# Design review: a minibinder against ribosomal protein bS16

The starting design is a 64-residue, three-helix minibinder that sits across strands, loops and helices of its target, small ribosomal subunit protein bS16. All structures and outcomes here are computed, not measured, and real binding may differ.

Target: MIKLRLKRFGKKREASFRLVACNSTSRRDGRPLQELGFYNPRTKETRLDAEALRVRLSQGAQPTDAVRFLLEKGGLLEKTVRPAETIGKLKQAAAREAAVKQAAKDAAEAKAAAANESDDSGTDSTES

Starting design: GHESPAERYERAFTGLVRILEDRDYGSYEEAMARAFRIADENPDDEDILYMAAITLRRVMREAQ

Here is the predicted structure of the unmutated complex.
């Protein structure tokens, strides 16, 4: 199976990413089968070999999530996510779970505090 | 110093890649909090929002 992934390329001064095809079963850490593109996050310079990428995709190559971002930006794949809507839905779900957990903690603390308040009242009465 | 827009984007993009590919976090809750913060800091950047959405969906699925 062919995998499409990003590899860090370049020197310490200049971080860049190469989009590469690699065989998931051969030479685990070997050289890539093919360089298919380039991405510089500082300049947003994006270069995709669209024809070669279409060939690899038609052969069943599997892009990682980071590669999928570049392919969809370049129009080689259909977008699968509506980012603002998806983040909003996920944030609401996480907030609801957190609110439920916090409410349960608050209820437990209030019950414990009520028990202590009873003891405090009795203690204050007997200290004189 | 001040962070330029390009430096801000690179930092955000790299932060999401570290979550997605390096799994550089101590818990799923930490990873989600970092990805949400990156999205909140870049509300007008569709590229960062796309990467953040993918990151959050994967982390939240793995947390189940």
């Amino acid at each position: 199976m062919i995998k499409l992934r990003l590899k860090r390329f370049g020197k310490k001064r200049e971080a860049s990413f190469r989009l590469v095809a690699c065989n998931s079963t051969s030479r685990r850490d070997g050289r890539p089968l093919q360089e298919l593109g380039f991405y510089n996050p500082r300049t947003k310079e994006t270069r995709l070999d669209a024809e070669a990428l279409r060939v690899r995709l038609s052969q069943g190559a599997q892009p990682t999530d980071a590669v999928r971002f570049l392919l969809e930006k370049g129009g080689l794949l259909e977008k699968t996510v509506r980012p603002a809507e998806t983040i909003g839905k996920l944030k609401q779900a996480a907030a609801r779970e957190a609110a439920v957990k916090q409410a349960a903690k608050d209820a437990a603390e209030a019950k414990a505090a009520a028990a202590n308040e009873s003891d405090d009242s009795g203690t204050d009465s007997t200290e004189s | 110093g001040h962070e330029s827009p390009a430096e801000r984007y690179e930092r955000a993009f790299t932060g999401l890649v570290r979550i997605l590919e390096d799994r550089d976090y101590g818990s799923y809750e930490e990873a989600m909090a970092r990805a949400f913060r990156i999205a909140d800091e870049n509300p007008d950047d569709e590229d960062i929002l796309y990467m953040a959405a993918i990151t959050l969906r994967r982390v939240m699925r793995e947390a189940q």

Binder helix 1 places Y9 and F13 against target Y39 and P41, while its E7 and E10 pair with target R42. Helix 2 rests F36 on target I87, L90 and K91. Helix 3 gathers D47, Y50 and M51 around target F69. Each variant is built on and compared with the working design, the best so far.

## E46→I + Y50→N

Binder E46 only grazes target P83, whereas binder Y50 lies against target F69, K79, V81 and P83 and hydrogen-bonds to target E72. This variant is predicted to bind far worse. No reliable pose emerges. Losing the tyrosine is a plausible cause, but the mutations are not separated.

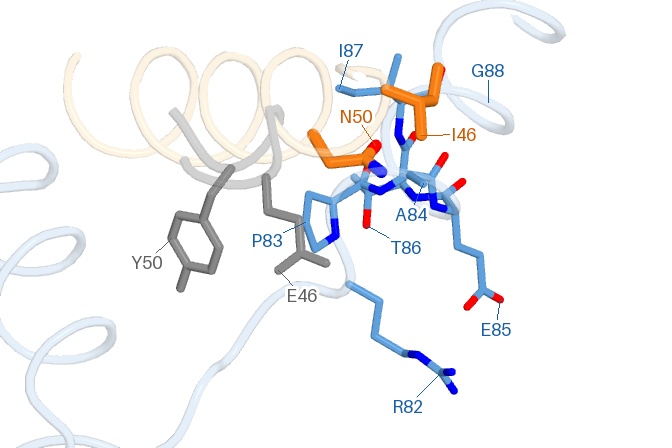
E46→I + Y50→N overlaid on the earlier pose near target P83 and I87, with old side chains gray, new ones orange and target residues blue. These views use one predicted model apiece and draw its polar contacts as dashes; the text goes by what most predictions agree on, which may be fewer bonds.

## Y9→F

Binder Y9 contacts target Y39, P41 and K44, with a hydrogen bond to that tyrosine. Under Y9→F, predicted affinity falls sharply. The binder cannot be placed with confidence. Only the hydroxyl is removed, which suggests that its hydrogen bond matters.

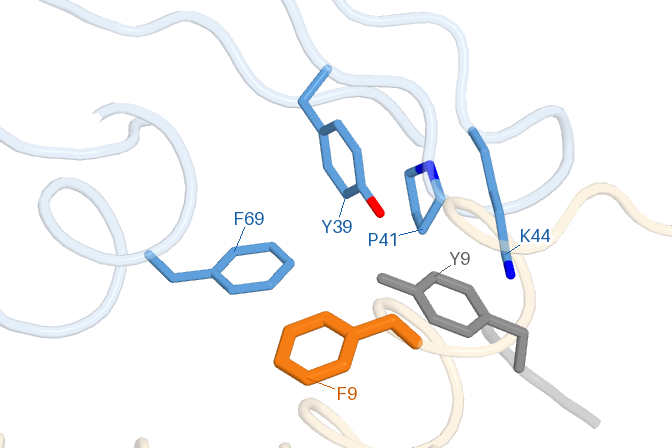
Y9→F overlaid on the earlier pose beside target Y39, P41 and K44.

## Y9→W + E10→L

This pair replaces the same tyrosine along with binder E10, which touches target P41 and forms a salt bridge with target R42. In the model, the mutant looks like a large step backward. Its placement is uncertain, and added bulk or either lost polar group could be responsible.

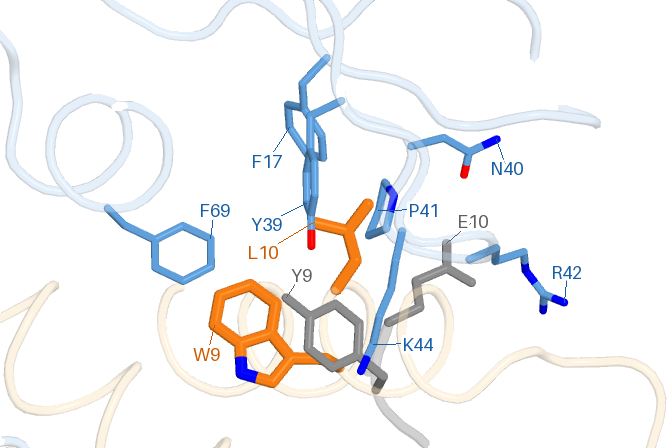
Y9→W + E10→L overlaid on the earlier pose near target Y39, P41 and R42.

## A39→F

Binder A39, in helix 2, just brushes target I87. The variant is expected to bind about as tightly as the working design and is not kept. The new ring reaches target I87 and K91, and helix 1 gains contact with target L6 and F17. Binder F36 loses target I87, however, so one ring may largely substitute for another.

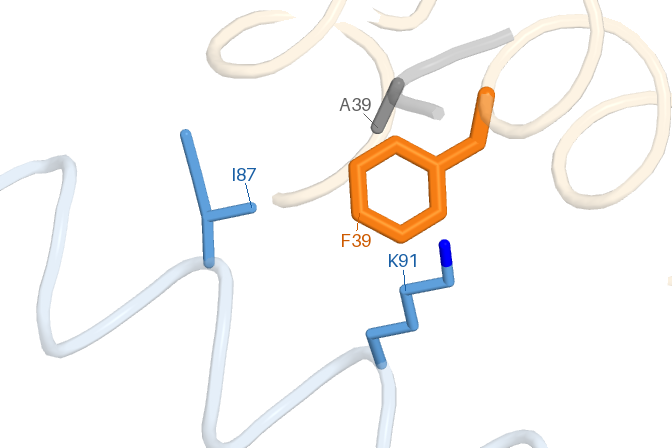
A39→F beside target I87 and K91.

## L49→F + Y50→R

In binder helix 3, L49 leans on target I87 and Y50 spans the patch around target F69 and V81. With both replaced, predicted affinity worsens greatly. There is no dependable pose to interpret. Arginine may be unwelcome near target K79, though the phenylalanine could also contribute.

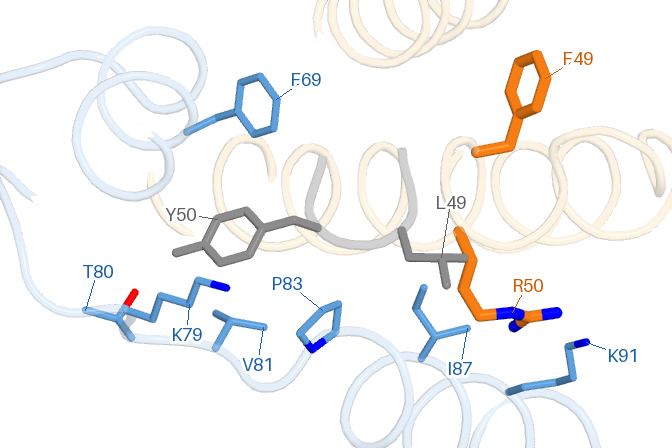
L49→F + Y50→R overlaid on the earlier pose near target F69, K79 and I87.

## L49→Q

Here binder L49, against target I87, changes alone. The predicted affinity conferred by L49→Q exceeds that of the working design, and the mutation is carried forward. Glutamine meets target P83 instead. Elsewhere, binder L20 reaches target A66, binder A53 reaches target V81, and binder E29 pairs with target K101, suggesting a more favorable seating overall.

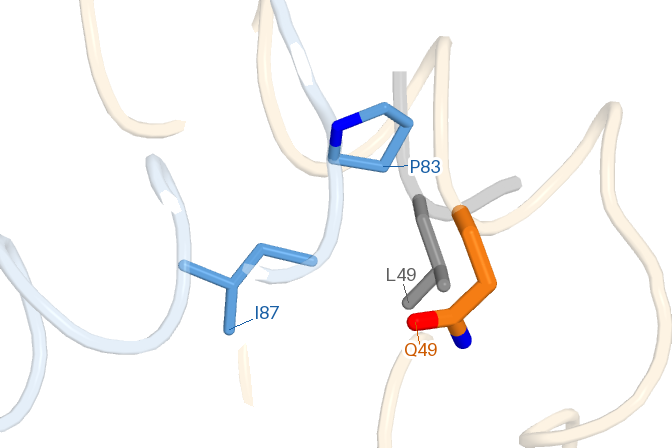
L49→Q beside target P83 and I87.

## M51→L

Binder M51, in helix 3, touches target A66 and F69. The leucine variant is predicted to bind about the same, so methionine stays. Leucine retains target F69 but misses target A66, and binder R58 loses its packing against target D65. Covering the aromatic ring may be enough to break even.

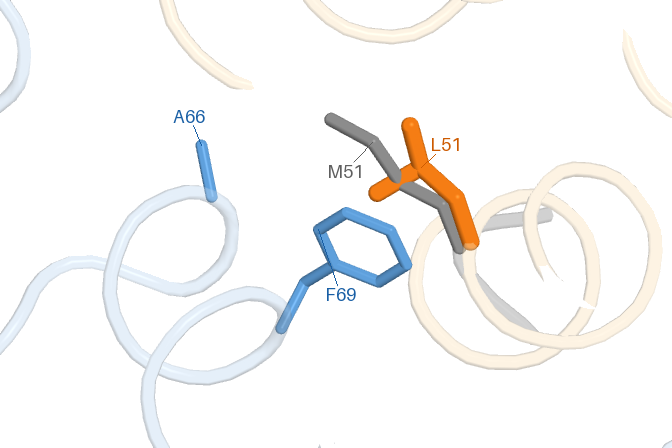
M51→L beside target A66 and F69.

## Y9→F with Q49 present

Binder Y9 again gives up the hydroxyl that bonds to target Y39. Under this mutation, computed affinity drops steeply. This time a pose is available, and the ring still meets target Y39, P41 and K44. That points to the missing hydrogen bond as the likely cost.

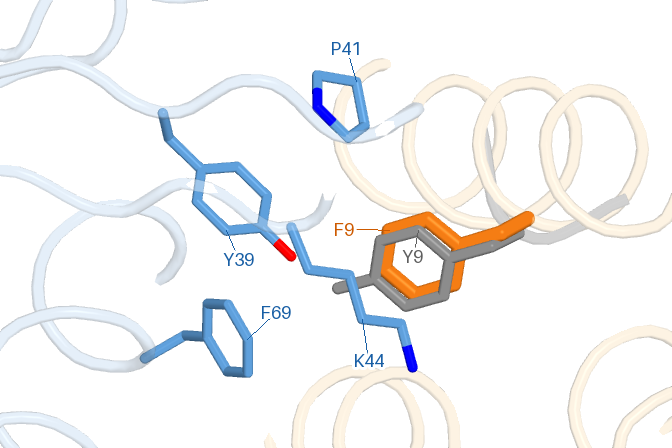
Y9→F among target Y39, P41, K44 and F69.

## E7→D + I54→M

Binder E7 pairs with target R42, and binder I54, in helix 3, contacts target D65, F69 and V81. The mutant looks like an improvement in the model and becomes the working design. Aspartate bridges target R13 and R42, while methionine adds target R68 to the old contacts. Binder L20 loses target A66. This variant alone cannot assign the credit.

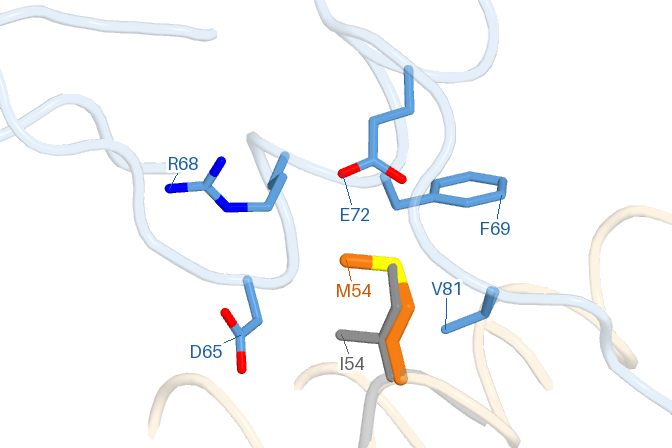
I54→M among target D65, R68, F69 and V81.

## D7→E

This reversion lengthens binder D7, which pairs with target R13 and R42. Predicted affinity is maintained, and D7 stays. Glutamate engages only target R42, so the bridge to target R13 appears dispensable and I54→M probably explains the preceding gain.

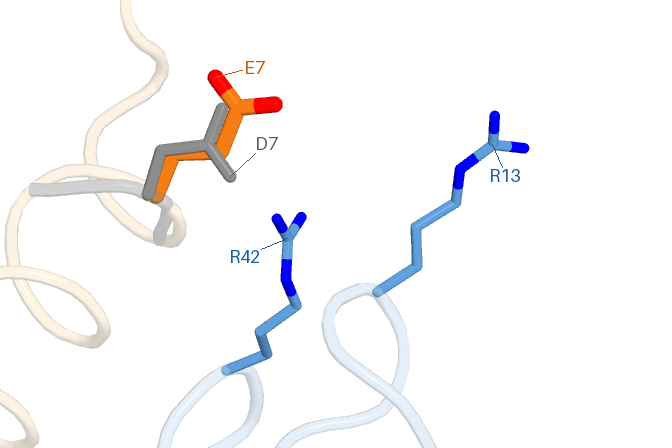
D7→E beside target R13 and R42.

## D45→S

Binder D45, in the loop before helix 3, forms a salt bridge with target K44. The variant is expected to bind less tightly than the working design. Serine scarcely reaches the lysine, and the lost charge pairing is the likely reason.

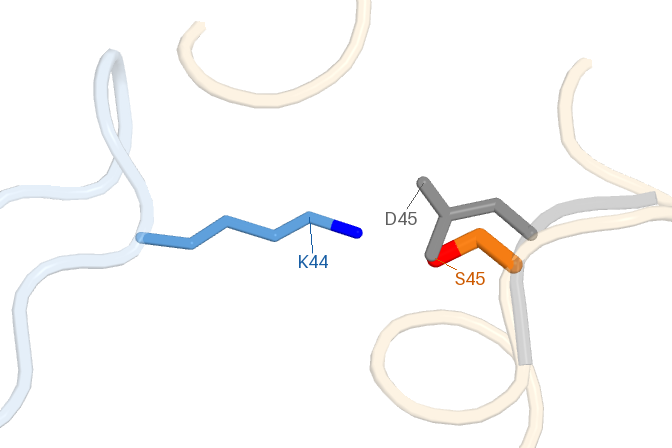
D45→S beside target K44.

## E21→M

Binder E21, in helix 1, hydrogen-bonds to target T64 and touches target A66. The modelled affinity conferred by E21→M trails that of the working design by a wide margin. The binder adopts a different pose, with methionine against target R82. The glutamate's polar contact may help set the original orientation.

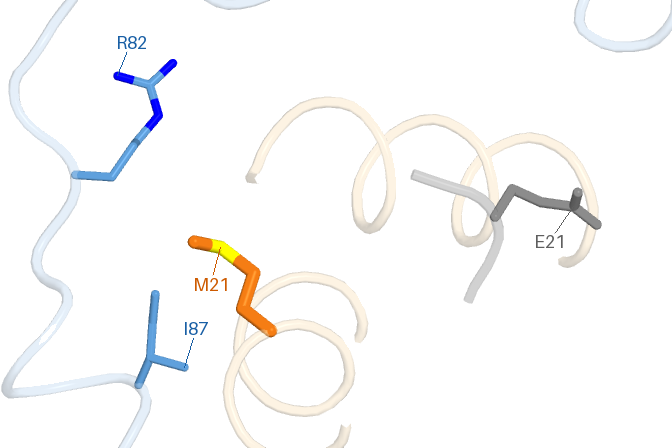
E21→M near target R82 and I87, with the old binder overlaid on the variant's pose.

## Y9→D + T14→Y

Binder Y9 bonds to target Y39, while binder T14, also in helix 1, only skims target R8 and F17. This variant is predicted to bind about the same and is not kept. Aspartate retains only target K44, but the new tyrosine hydrogen-bonds to target R8, and binder E10 bonds to the backbone of target R13. Binder D47 also takes over hydrogen bonding to target Y39. These replacements may explain why losing binder Y9 is tolerated here.

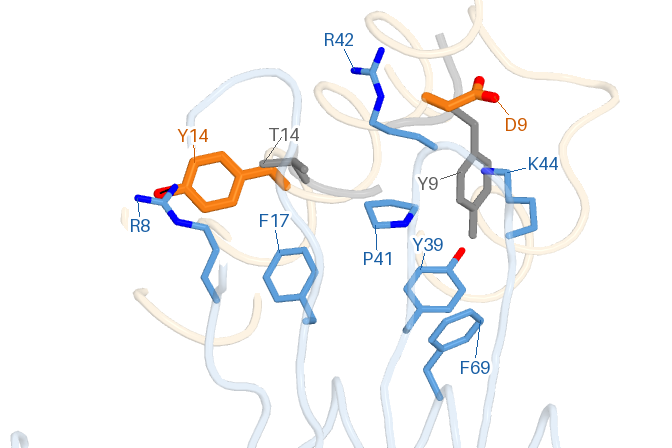
Y9→D + T14→Y near target R8, F17, Y39 and K44.

## M54→R

Binder M54 lies among target D65, R68, F69 and V81. Under M54→R, predicted affinity moves downward. Arginine forms salt bridges with target D65 and E72 and a hydrogen bond with target T80, but brings its charge close to target R68. Repulsion and the cost of partly burying a charge probably outweigh those gains.

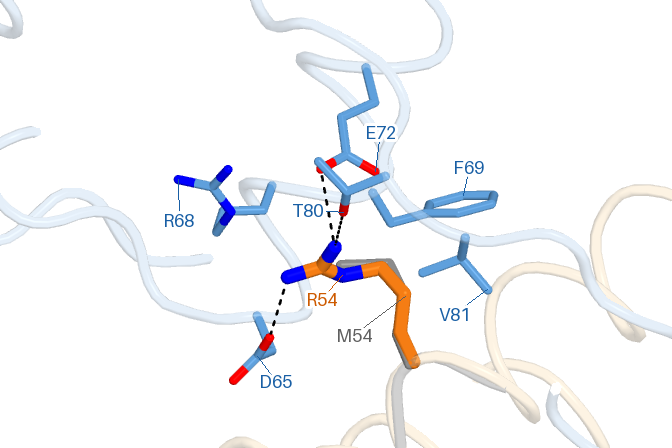
M54→R among target D65, R68, E72 and T80.

## E29→D

Binder E29, in helix 2, pairs with target K101. In the model the mutant looks like a wash, and glutamate stays. The shorter aspartate makes no lasting contact with the target, suggesting that this salt bridge contributes little.

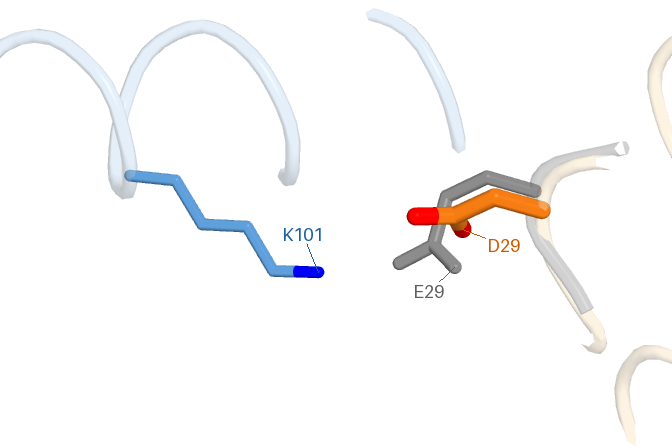
E29→D near target K101.

## F13→Q

Binder F13 nestles among target F17, Y39, P41 and F69. The variant is expected to bind far less tightly than the working design. Glutamine retains only target P41, and binder Y9 and E10 lose contacts too. A polar side chain seems poorly suited to this aromatic cluster, and the ring may also steady its neighbors.

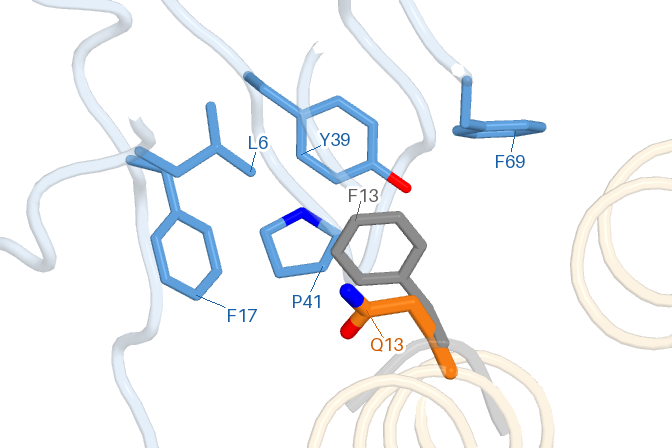
F13→Q among target F17, Y39, P41 and F69.

## M51→F

An aromatic ring replaces binder M51, which contacts target A66 and F69. Predicted affinity improves, and the mutation is carried forward. The partners are unchanged, so contacts alone do not explain the gain. A broad, rigid ring may fill this nonpolar site better than methionine or leucine.

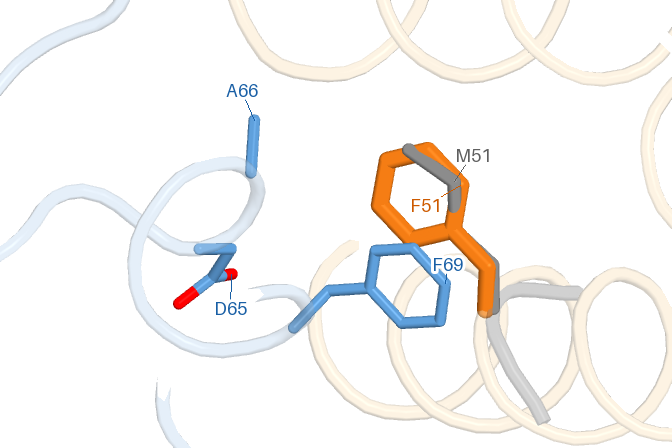
M51→F beside target D65, A66 and F69.

## Y50→A

Binder Y50 covers target F69, K79, V81 and P83 and hydrogen-bonds to target E72 and the backbone of target T80. The computed affinity conferred by Y50→A trails that of the working design. Alanine hardly reaches the patch, and binder A53 and R57 also lose contacts. New packing near target I87, L90 and A93 apparently cannot compensate.

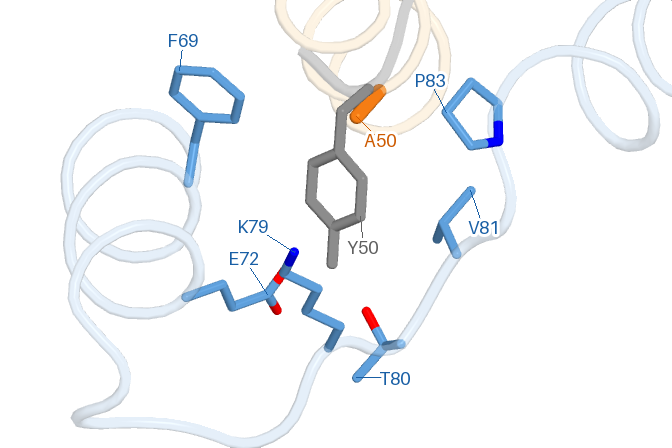
Y50→A among target F69, E72, T80, V81 and P83.

## T14→F

Binder T14 makes only glancing contact with target F17. The phenylalanine variant is predicted to bind worse. Its ring reaches target R8, F17 and P41, but binder Y9 loses packing against target Y39, and binder E10 loses contacts with target R13 and A15. The ring may unsettle helix 1 without offering the hydrogen bond that tyrosine makes here, although tyrosine is never tested alone.

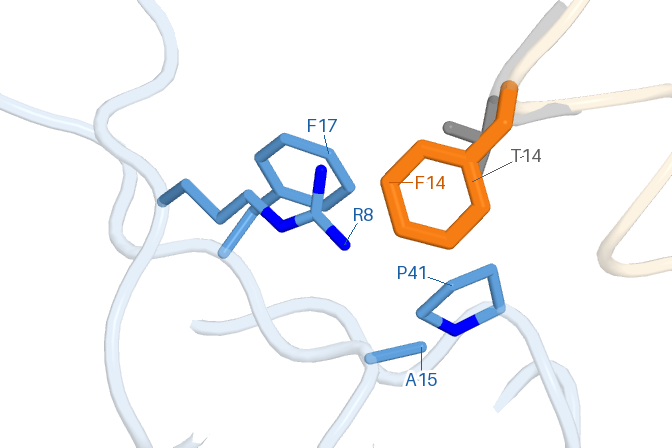
T14→F among target R8, A15, F17 and P41.

## E7→D + L49→Q + M51→F + I54→M

The best design overall carries these four mutations. It is predicted to bind far better than the start, and its interface is modelled with confidence.

Final design: GHESPADRYERAFTGLVRILEDRDYGSYEEAMARAFRIADENPDDEDIQYFAAMTLRRVMREAQ

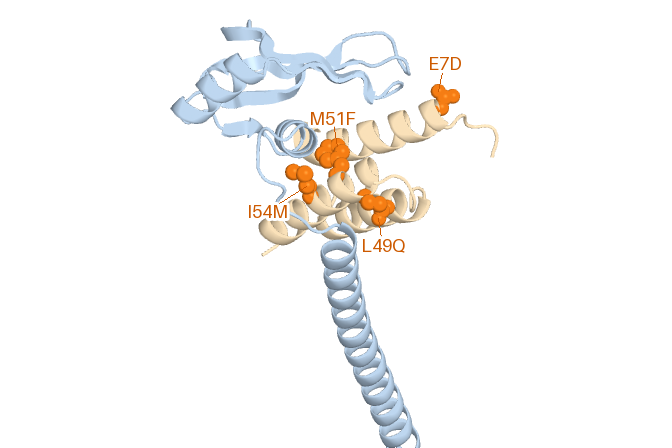
The whole final complex, with the target pale blue, the binder pale orange and the side chains that differ from the start as orange spheres.

## What this target wants from a binder

The predictions favor an aromatic center around target F69, made of binder F13, Y50 and F51, with a flexible, uncharged methionine at position 54. At binder position 49, they prefer glutamine to leucine.

Around that center, they favor specific polar contacts: binder Y9 to target Y39, binder E21 to target T64, and binder D45 to target K44. Binder E10 is well connected around target R42, though its contribution is not isolated. Either acid serves at binder positions 7 and 29.

The changes to avoid, by these predictions, are a polar replacement for binder F13, truncation of Y50, arginine at 54, phenylalanine at 14, and removal of the polar groups at 9, 21 or 45 without a substitute. Added contacts appear to help only when they suit the local charge and preserve the important interactions already in place.